# An antibody Fv against a Clostridium baratii helix-turn-helix protein

Target, a sigma factor-like helix-turn-helix DNA-binding protein from Clostridium baratii: MDKDLLKKTEELLKNYNILLAEIKYLDDESELKEKKNLKLKLDIAIDSLEKNDRKVMKLRYLSDKKSTWKEISKEVNLSESCCRQTVKNRALKHICNIIYEKSFKFTS

Starting Fv: VH: EVKLVESGPELKKPGETVKISCKASGFTNITYRQNWVKQAPGKGLKWMGWIYLLNDKTTYADDFKGRFAFSLETSASTAYLQINNLKNEDTATYFCARKQTLDYGFAYWGQGTTLTVSS VL: DIVMTQAPATLSVTPGDRVSLSCRASQSIKNRLYWYQQKSHESPRLLLKYASELASGIPSRFSGSGSGSDFTLTINSVEPEDVGMYYCQNNRNGRYTFGGGTKLEIK

Predicted starting complex, target first:
Amino acid sequence: MDKDLLKKTEELLKNYNILLAEIKYLDDESELKEKKNLKLKLDIAIDSLEKNDRKVMKLRYLSDKKSTWKEISKEVNLSESCCRQTVKNRALKHICNIIYEKSFKFTS
Amino acid sequence: EVKLVESGPELKKPGETVKISCKASGFTNITYRQNWVKQAPGKGLKWMGWIYLLNDKTTYADDFKGRFAFSLETSASTAYLQINNLKNEDTATYFCARKQTLDYGFAYWGQGTTLTVSS
Amino acid sequence: DIVMTQAPATLSVTPGDRVSLSCRASQSIKNRLYWYQQKSHESPRLLLKYASELASGIPSRFSGSGSGSDFTLTINSVEPEDVGMYYCQNNRNGRYTFGGGTKLEIK
């Protein structure tokens, strides 16, 4: 997995709410189509995460008040290190594969 | 602090190649298009095209198809403009520019890189 | 690409004058018209968004009007610091072409 693509994937998650706002207000068909397609892929990728991984990533990146790793650790009953390193890295790789891989198939 | 910083002045001869850099700092979103703009001495602004930070997709203005190539180095937060087979008419200041979120205007500009092509 | 045409090429004025700069698009761009100011030896600065909305930090003496294909930038009372080049830009179709510019100078 390309480290640059993992970095782009994390930045995309950090800016999820900005993406939502851009889609709401764009009227350039080309740019709007790009943003809508990106949102669709991102939503599919997030929804296909394992239950705990999905909860961690939503709390860290997608909520209006983004949770600290300490707060997330308590919510999912995992160590802070596990959330920040193991869960985050696994989830980012999963999301990255969907965003950047045309042949990626969803797992349930 | 949000800013775009370009590489320094270049002096080249016709037929050579130049690579101009634009380093971004303070930007956290990758769903932006990095634009390039040419301004020949005493002339107006000409939009050259953009590269999409997310996936490296490029678009070039009609007058800039061929000898011009945009690229990214994500690990260095840097965009590049390469001009091959330089011509005297490539003498200009080259700006990089980005839109501000939700406003769609070019709110952020580099300081410009002056390129001189002379024999 | 959409061609943006500006007039006049040069506008010589006295401080305090009310001036208007014209920009025409070769096809409708709705209100996706942006204005920039470029002072000598500087990078361009965003003045107006959506044809008429002031960008952050821009004085209220600047105003814009128009939609579709005909647009106007107005400076209600020119100040000496307003000397420079003014560019309109299409921002409708993902191809961000500029007009040729209007030079504003003091007599």
């Amino acid at each position: 997995m390309d480290k640059d693509l993992l970095k782009k994937t994390e930045e995309l998650l950090k800016n999820y709410n900005i993406l939502l706002a851009e889609i709401k207000y764009l009227d350039d068909e080309s740019e709007l189509k790009e943003k809508k397609n990106l949102k669709l892929k991102l939503d599919i990728a997030i929804d296909s995460l394992e239950k705990n991984d999905r909860k961690v990533m939503k709390l860290r990146y997608l909520s209006d008040k983004k949770s600290t790793w300490k707060e997330i650790s308590k919510e999912v009953n995992l160590s802070e290190s596990c959330c920040r390193q193991t869960v985050k890295n696994r989830a980012l790789k999963h999301i990255c594969n969907i965003i950047y891989e045309k042949s990626f198939k969803f797992t349930s | 602090e949000v800013k775009l910083v370009e590489s320094g002045p270049e002096l080249k001869k016709p037929g050579e190649t130049v690579k101009i850099s634009c380093k971004a700092s303070g930007f956290t979103n990758i769903t932006y298009r990095q634009n390039w703009v040419k301004q020949a001495p005493g002339k107006g602004l000409k939009w050259m095209g953009w590269i999409y930070l997310l996936n490296d997709k490029t678009t070039y203005a009609d007058d800039f198809k061929g000898r011009f190539a945009f690229s990214l180095e994500t690990s260095a937060s840097t965009a590049y403009l390469q001009i091959n087979n330089l011509k005297n008419e490539d003498t200009a200041t080259y700006f990089c520019a980005r839109k501000q979120t939700l406003d769609y205007g070019f709110a952020y500009w580099g300081q410009g890189t002056t390129l001189t092509v002379s024999s | 690409d959409i061609v943006m045409t500006q007039a006049p090429a040069t506008l010589s004025v006295t401080p305090g004058d009310r001036v208007s700069l014209s920009c025409r698009a070769s096809q409708s761009i709705k209100n996706r018209l942006y204005w920039y100011q470029q002072k000598s030896h500087e990078s361009p600065r965003l003045l107006l968004k959506y044809a008429s909305e002031l960008a952050s930090g821009i004085p209220s003496r600047f105003s814009g009007s128009g939609s579709g294909s005909d647009f106007t930038l107005t400076i209600n009372s020119v100040e000496p610091e307003d000397v420079g080049m003014y560019y309109c830009q299409n921002n409708r179709n993902g191809r961000y072409t500029f007009g040729g510019g209007t030079k504003l100078e003091i007599k």

The site was mostly helical and rich in charge. At the start, heavy-chain CDR-H1 lay against the target's K8, E11, L12 and N15 and reached across to E31, E34 and K35. CDR-H2 met K8, L38 and Y100, while CDR-H3 covered A21, E22, L26 and E31.

Binder residues are marked HC or LC for heavy or light chain, and unmarked residues are the target's. Numbering is sequential along each chain. All structures and outcomes were computed predictions, judged at the interface, and none was measured. Each mutant was built on and compared with the working design, the best one up to that point.

## CDR-L3 and the heavy-chain loops

Predicted affinity following HC K57P + LC R92Y turned out far lower. HC K57 in CDR-H2 had made no steady contact, and LC R92 in CDR-L3 had only grazed D28. The mutant could not be placed reliably on the target, and those sparse contacts did not explain why.

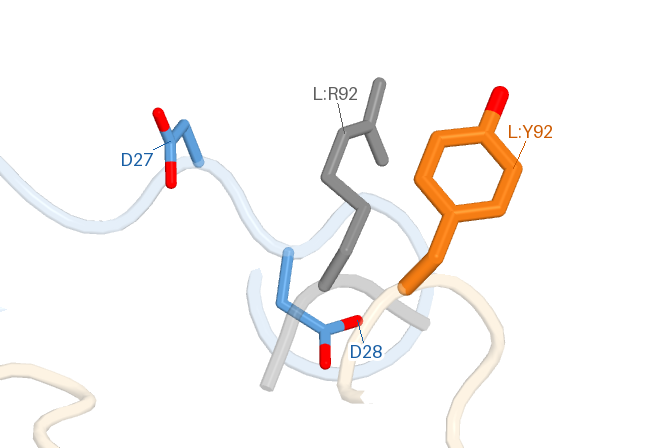
LC R92Y near D27 and D28, with the old side chain in gray, the new one in orange and target residues in blue. Throughout, dashed lines are the polar contacts of just the one model drawn; only those that persist from model to model count as bonds in the text.

With HC T31V + HC L53N applied, contact with the target was expected to weaken sharply. HC T31 in CDR-H1 had hydrogen-bonded to K35 through both backbone and side chain, and the backbone of HC L53 in CDR-H2 had bonded to K8. Valine lacks threonine's hydroxyl, which may have mattered, but no dependable model of the complex emerged.

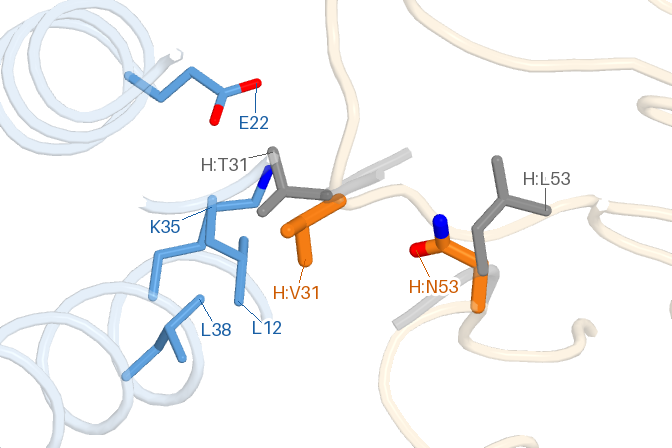
HC T31V + HC L53N with L12, E22, K35 and L38.

Once HC R33P + HC L102F was introduced, the Fv became a much weaker predicted binder. HC R33 in CDR-H1 had rested on E31 and formed a salt bridge with E34, while HC L102 in CDR-H3 had sat against A21 and E22. The mutant's placement was uncertain; lost charge, a constrained backbone or extra bulk could each have contributed.

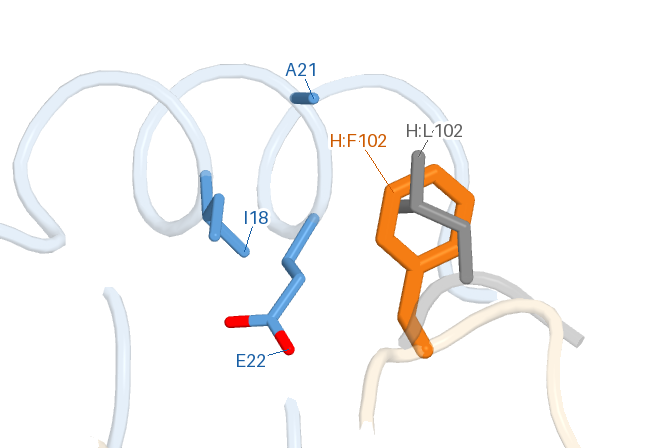
HC L102F beside I18, A21 and E22.

The modelled interface for LC R32K was about as good as that of the working design, which stayed unchanged. In CDR-L1, the arginine had only brushed D27, whereas lysine packed against it and made a salt bridge. HC Y32 also settled against E22, but the added contacts brought no clear benefit.

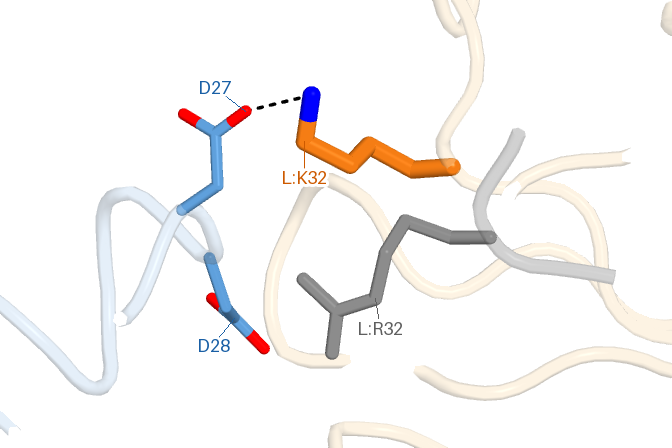
LC R32K beside D27 and D28.

Computed affinity following LC G94K came out far higher, and this mutant became the working design. The CDR-L3 glycine had scarcely reached D28; lysine hydrogen-bonded to S30 and paired with E31, a natural match for this acidic patch. Elsewhere, HC R33 and HC K99 lost contacts with E31, framework residue HC T74 gained hydrogen bonds to D4, and HC D56 approached that same acid. The benefit may therefore have involved a broader resettling of the Fv.

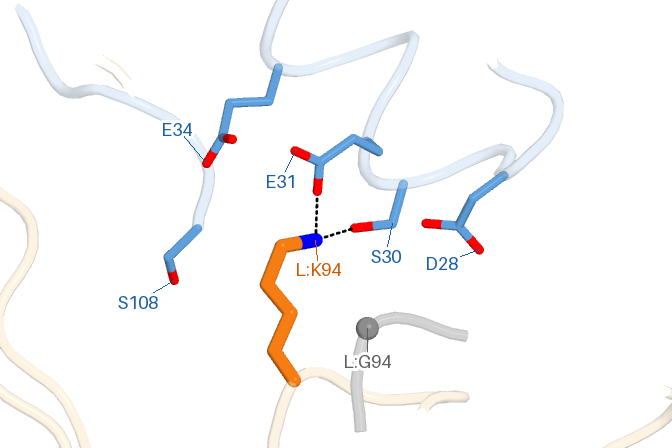
LC G94K with D28, S30, E31 and E34.

## Around the acidic stretch from E22 to E34

When HC N55A + HC Y104H was applied, contact was predicted to weaken greatly. HC N55 in CDR-H2 had touched F106. HC Y104 in CDR-H3 had lain across L26, D28 and E31, hydrogen-bonding to the backbone of D27 and D28. The shorter histidine plausibly could not do both jobs, though the double mutant gave no trustworthy arrangement to inspect.

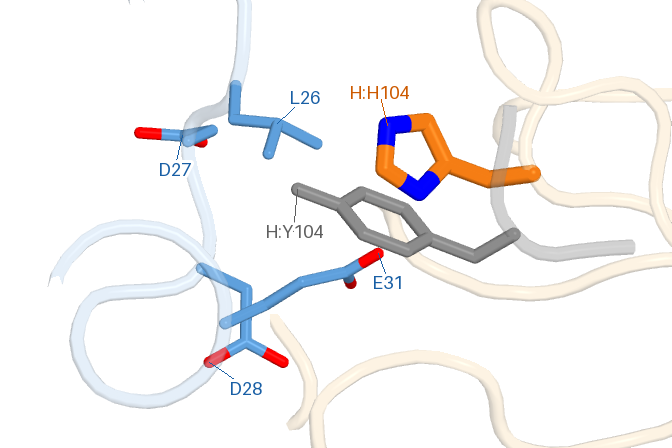
HC Y104H among L26, D27, D28 and E31.

With HC R33Y + LC Y50F in place, the Fv became a far weaker binder in the model. HC Y33 offered E34 a hydrogen bond in place of a salt bridge, and LC F50 in CDR-L2 lost the tyrosine's faint touch on D27. HC Y104 also slipped off E31, and LC K94 lost its bond to S30. The missing positive charge was a likely contributor.

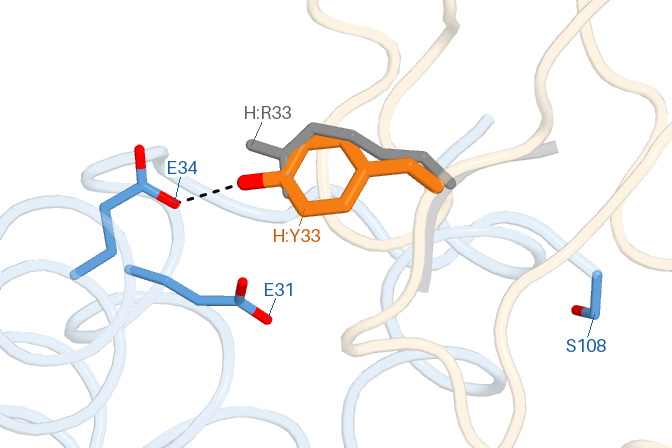
HC R33Y with E31, E34 and S108.

The predicted interface for HC N29Y + HC K99R was better than the working design's, and both substitutions were carried forward. HC Y29 in CDR-H1 packed against hydrophobic I18, where the asparagine had met N15. HC R99 in CDR-H3 kept the lysine's salt bridge to E22 and added one to E31, as a broad guanidinium group can, despite lying near positive K35. HC I30 gained a backbone hydrogen bond to N15, and HC Y32 leaned on E22. Neither substitution could be credited alone.

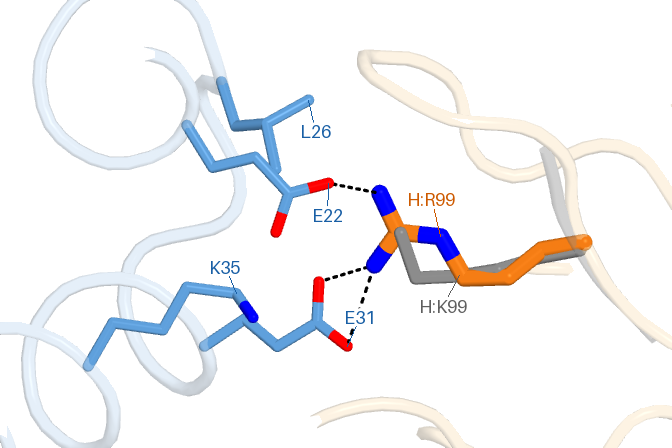
HC K99R among E22, L26, E31 and K35.

Modelled affinity following HC Y29K + HC Y104L fell steeply. HC K29 still touched I18 and gained a salt bridge to E22. HC L104 retained L26 and D28 but lost E31 and the hydrogen bonds to the target's backbone, which leucine's side chain cannot make. Despite some new packing elsewhere, HC F27, HC I30 and HC Y32 also lost interactions, so the damage may have involved both loops.

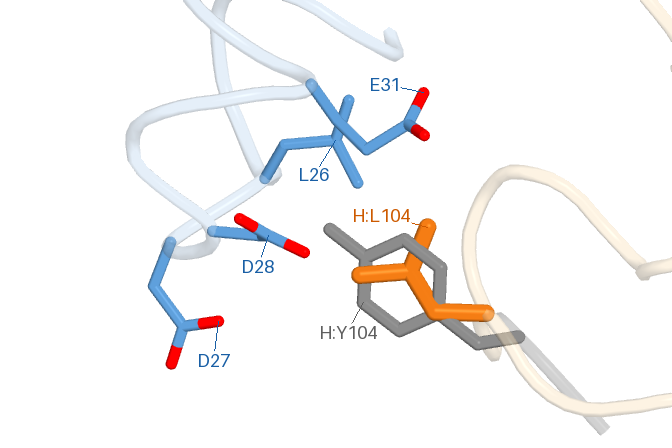
HC Y104L with L26, D27, D28 and E31.

With HC R33N applied alone, contact was expected to weaken. The arginine had by then been bridging both E31 and E34, whereas the short, neutral asparagine held neither. HC Y52 lost its packing against E34 and LC K94 its bond to S30, although HC Y104 gained a bond to E31. This suggested that HC position 33 needed reach, positive charge or both.

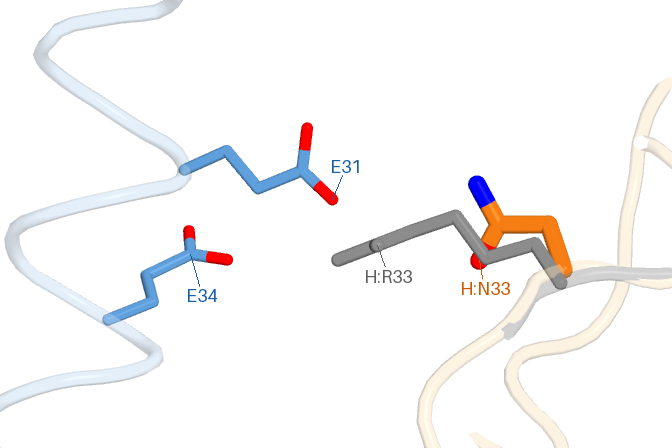
HC R33N near E31 and E34.

Once HC T101P was introduced, the Fv became a tighter predicted binder and the new working design. Threonine and proline alike only skimmed E22, and the one added contact was HC I30 packing against N15. Proline may have steadied CDR-H3 in a useful shape, but its own contacts did not explain the gain.

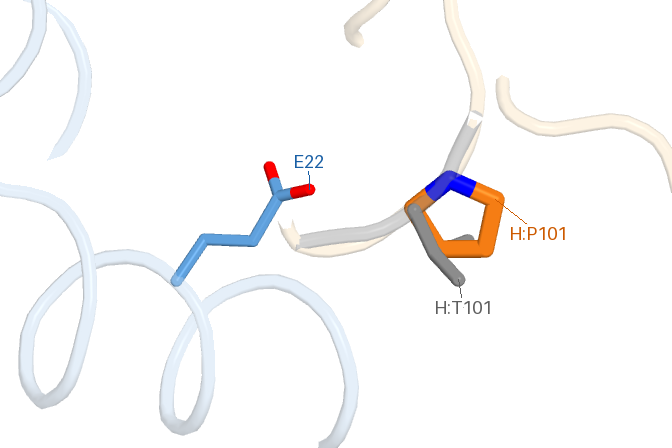
HC T101P near E22.

The computed interface for LC K94S was roughly level with the working design's, and lysine was retained. Serine lost the hydrogen bond to S30 and hardly reached E31, which HC R33 picked up in a salt bridge. HC Y104 and LC R32 each lost some packing. Lysine's charge thus seemed dispensable in this background, and the earlier gain may have owed something to simply replacing a flexible glycine.

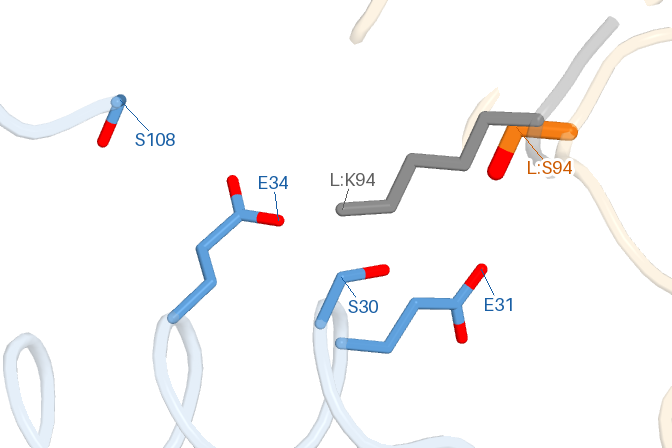
LC K94S with S30, E31 and E34.

## The CDR-H1 aromatics and neighboring loops

When HC Y32F + HC K57T was applied, predicted contact stayed about the same, and the pair was not adopted. HC F32 still lay against E22 without the tyrosine's hydrogen bond, suggesting that the ring was sufficient. Neither residue at HC position 57 engaged the target steadily.

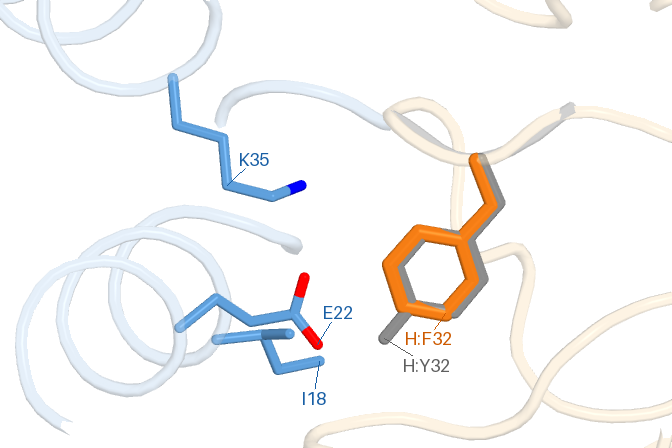
HC Y32F with I18, E22 and K35.

With HC D103N introduced, the modelled Fv bound neither appreciably tighter nor weaker, so aspartate stayed. Both side chains made only glancing contact with L26, and the charge at this CDR-H3 position appeared to matter little.

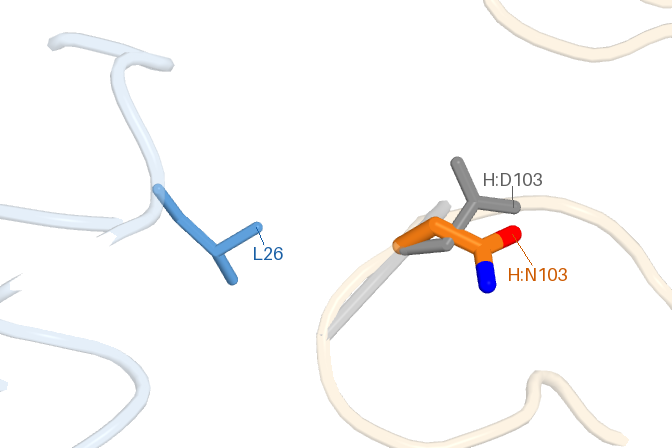
HC D103N beside L26.

Predicted affinity following HC Y29F was essentially unchanged, and tyrosine was kept. Either ring packed against I18, so the hydroxyl apparently added little on that nonpolar surface.

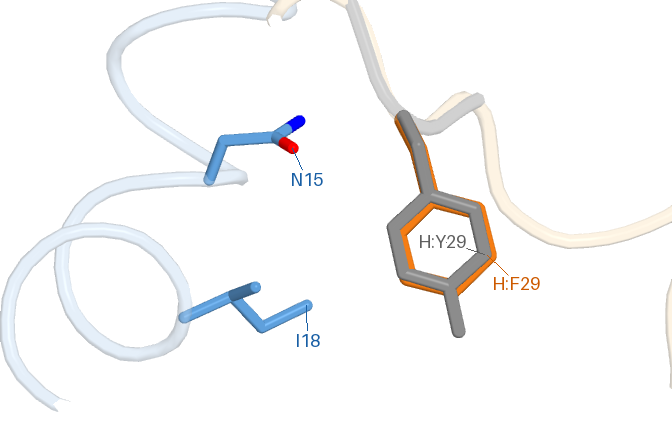
HC Y29F with N15 and I18.

With HC R33E + HC D56F applied, contact was expected to weaken severely. HC E33 lost the salt bridge to E34 and placed an acid near an acidic surface. In CDR-H2, HC F56 removed a like-charge approach to D4 but gave up the salt bridge to K8, which it only brushed. CDR-H1 also rearranged its contacts, losing packing against E11 while regaining bonds to K35. Either broken salt bridge could have been costly.

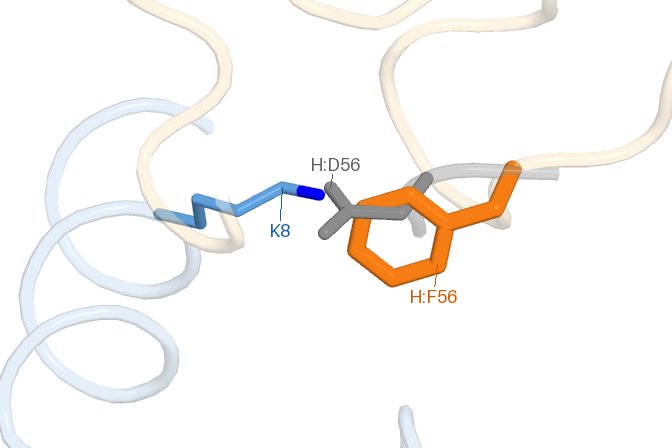
HC D56F beside K8.

## The whole interface

The best design carried HC N29Y + HC K99R + HC T101P + LC G94K. It was predicted to bind far better than the starting Fv, with a confidently modelled interface.

Final Fv: VH: EVKLVESGPELKKPGETVKISCKASGFTYITYRQNWVKQAPGKGLKWMGWIYLLNDKTTYADDFKGRFAFSLETSASTAYLQINNLKNEDTATYFCARRQPLDYGFAYWGQGTTLTVSS VL: DIVMTQAPATLSVTPGDRVSLSCRASQSIKNRLYWYQQKSHESPRLLLKYASELASGIPSRFSGSGSGSDFTLTINSVEPEDVGMYYCQNNRNKRYTFGGGTKLEIK

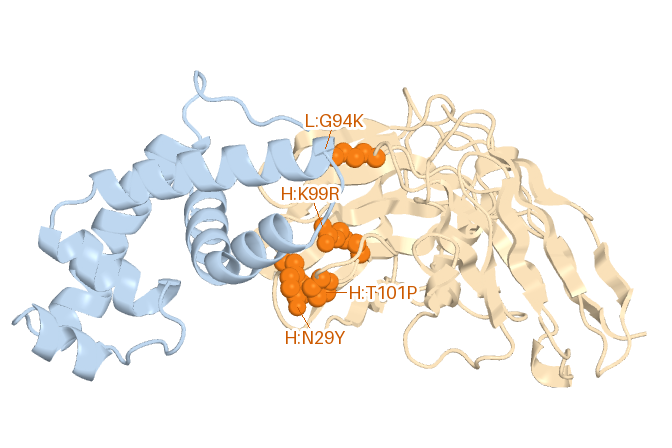
The final complex, with the target in pale blue, the binder in pale orange and side chains that differ from the start as orange spheres.

The predictions favored long, positive side chains facing the target's glutamates: HC R33 at E34, the best-supported case, and HC R99 at E22, which arrived as half of a pair. Around them, they favored nonpolar packing, with HC I30 against L12 and its neighbors, either tyrosine or phenylalanine at HC positions 29 and 32, and HC L102 against A21. HC Y104 supplied both a ring and a hydrogen bond to the L26–D28 loop, while HC D56 and HC T74 held K8.

Proline was preferred to threonine at HC position 101. At LC position 94, lysine outdid glycine, and serine later served about as well. The clearest thing to avoid was replacing HC R33. Shortening HC Y104 or disturbing the CDR-H2 contacts with K8 also looked unfavorable, though that evidence came only from double mutants.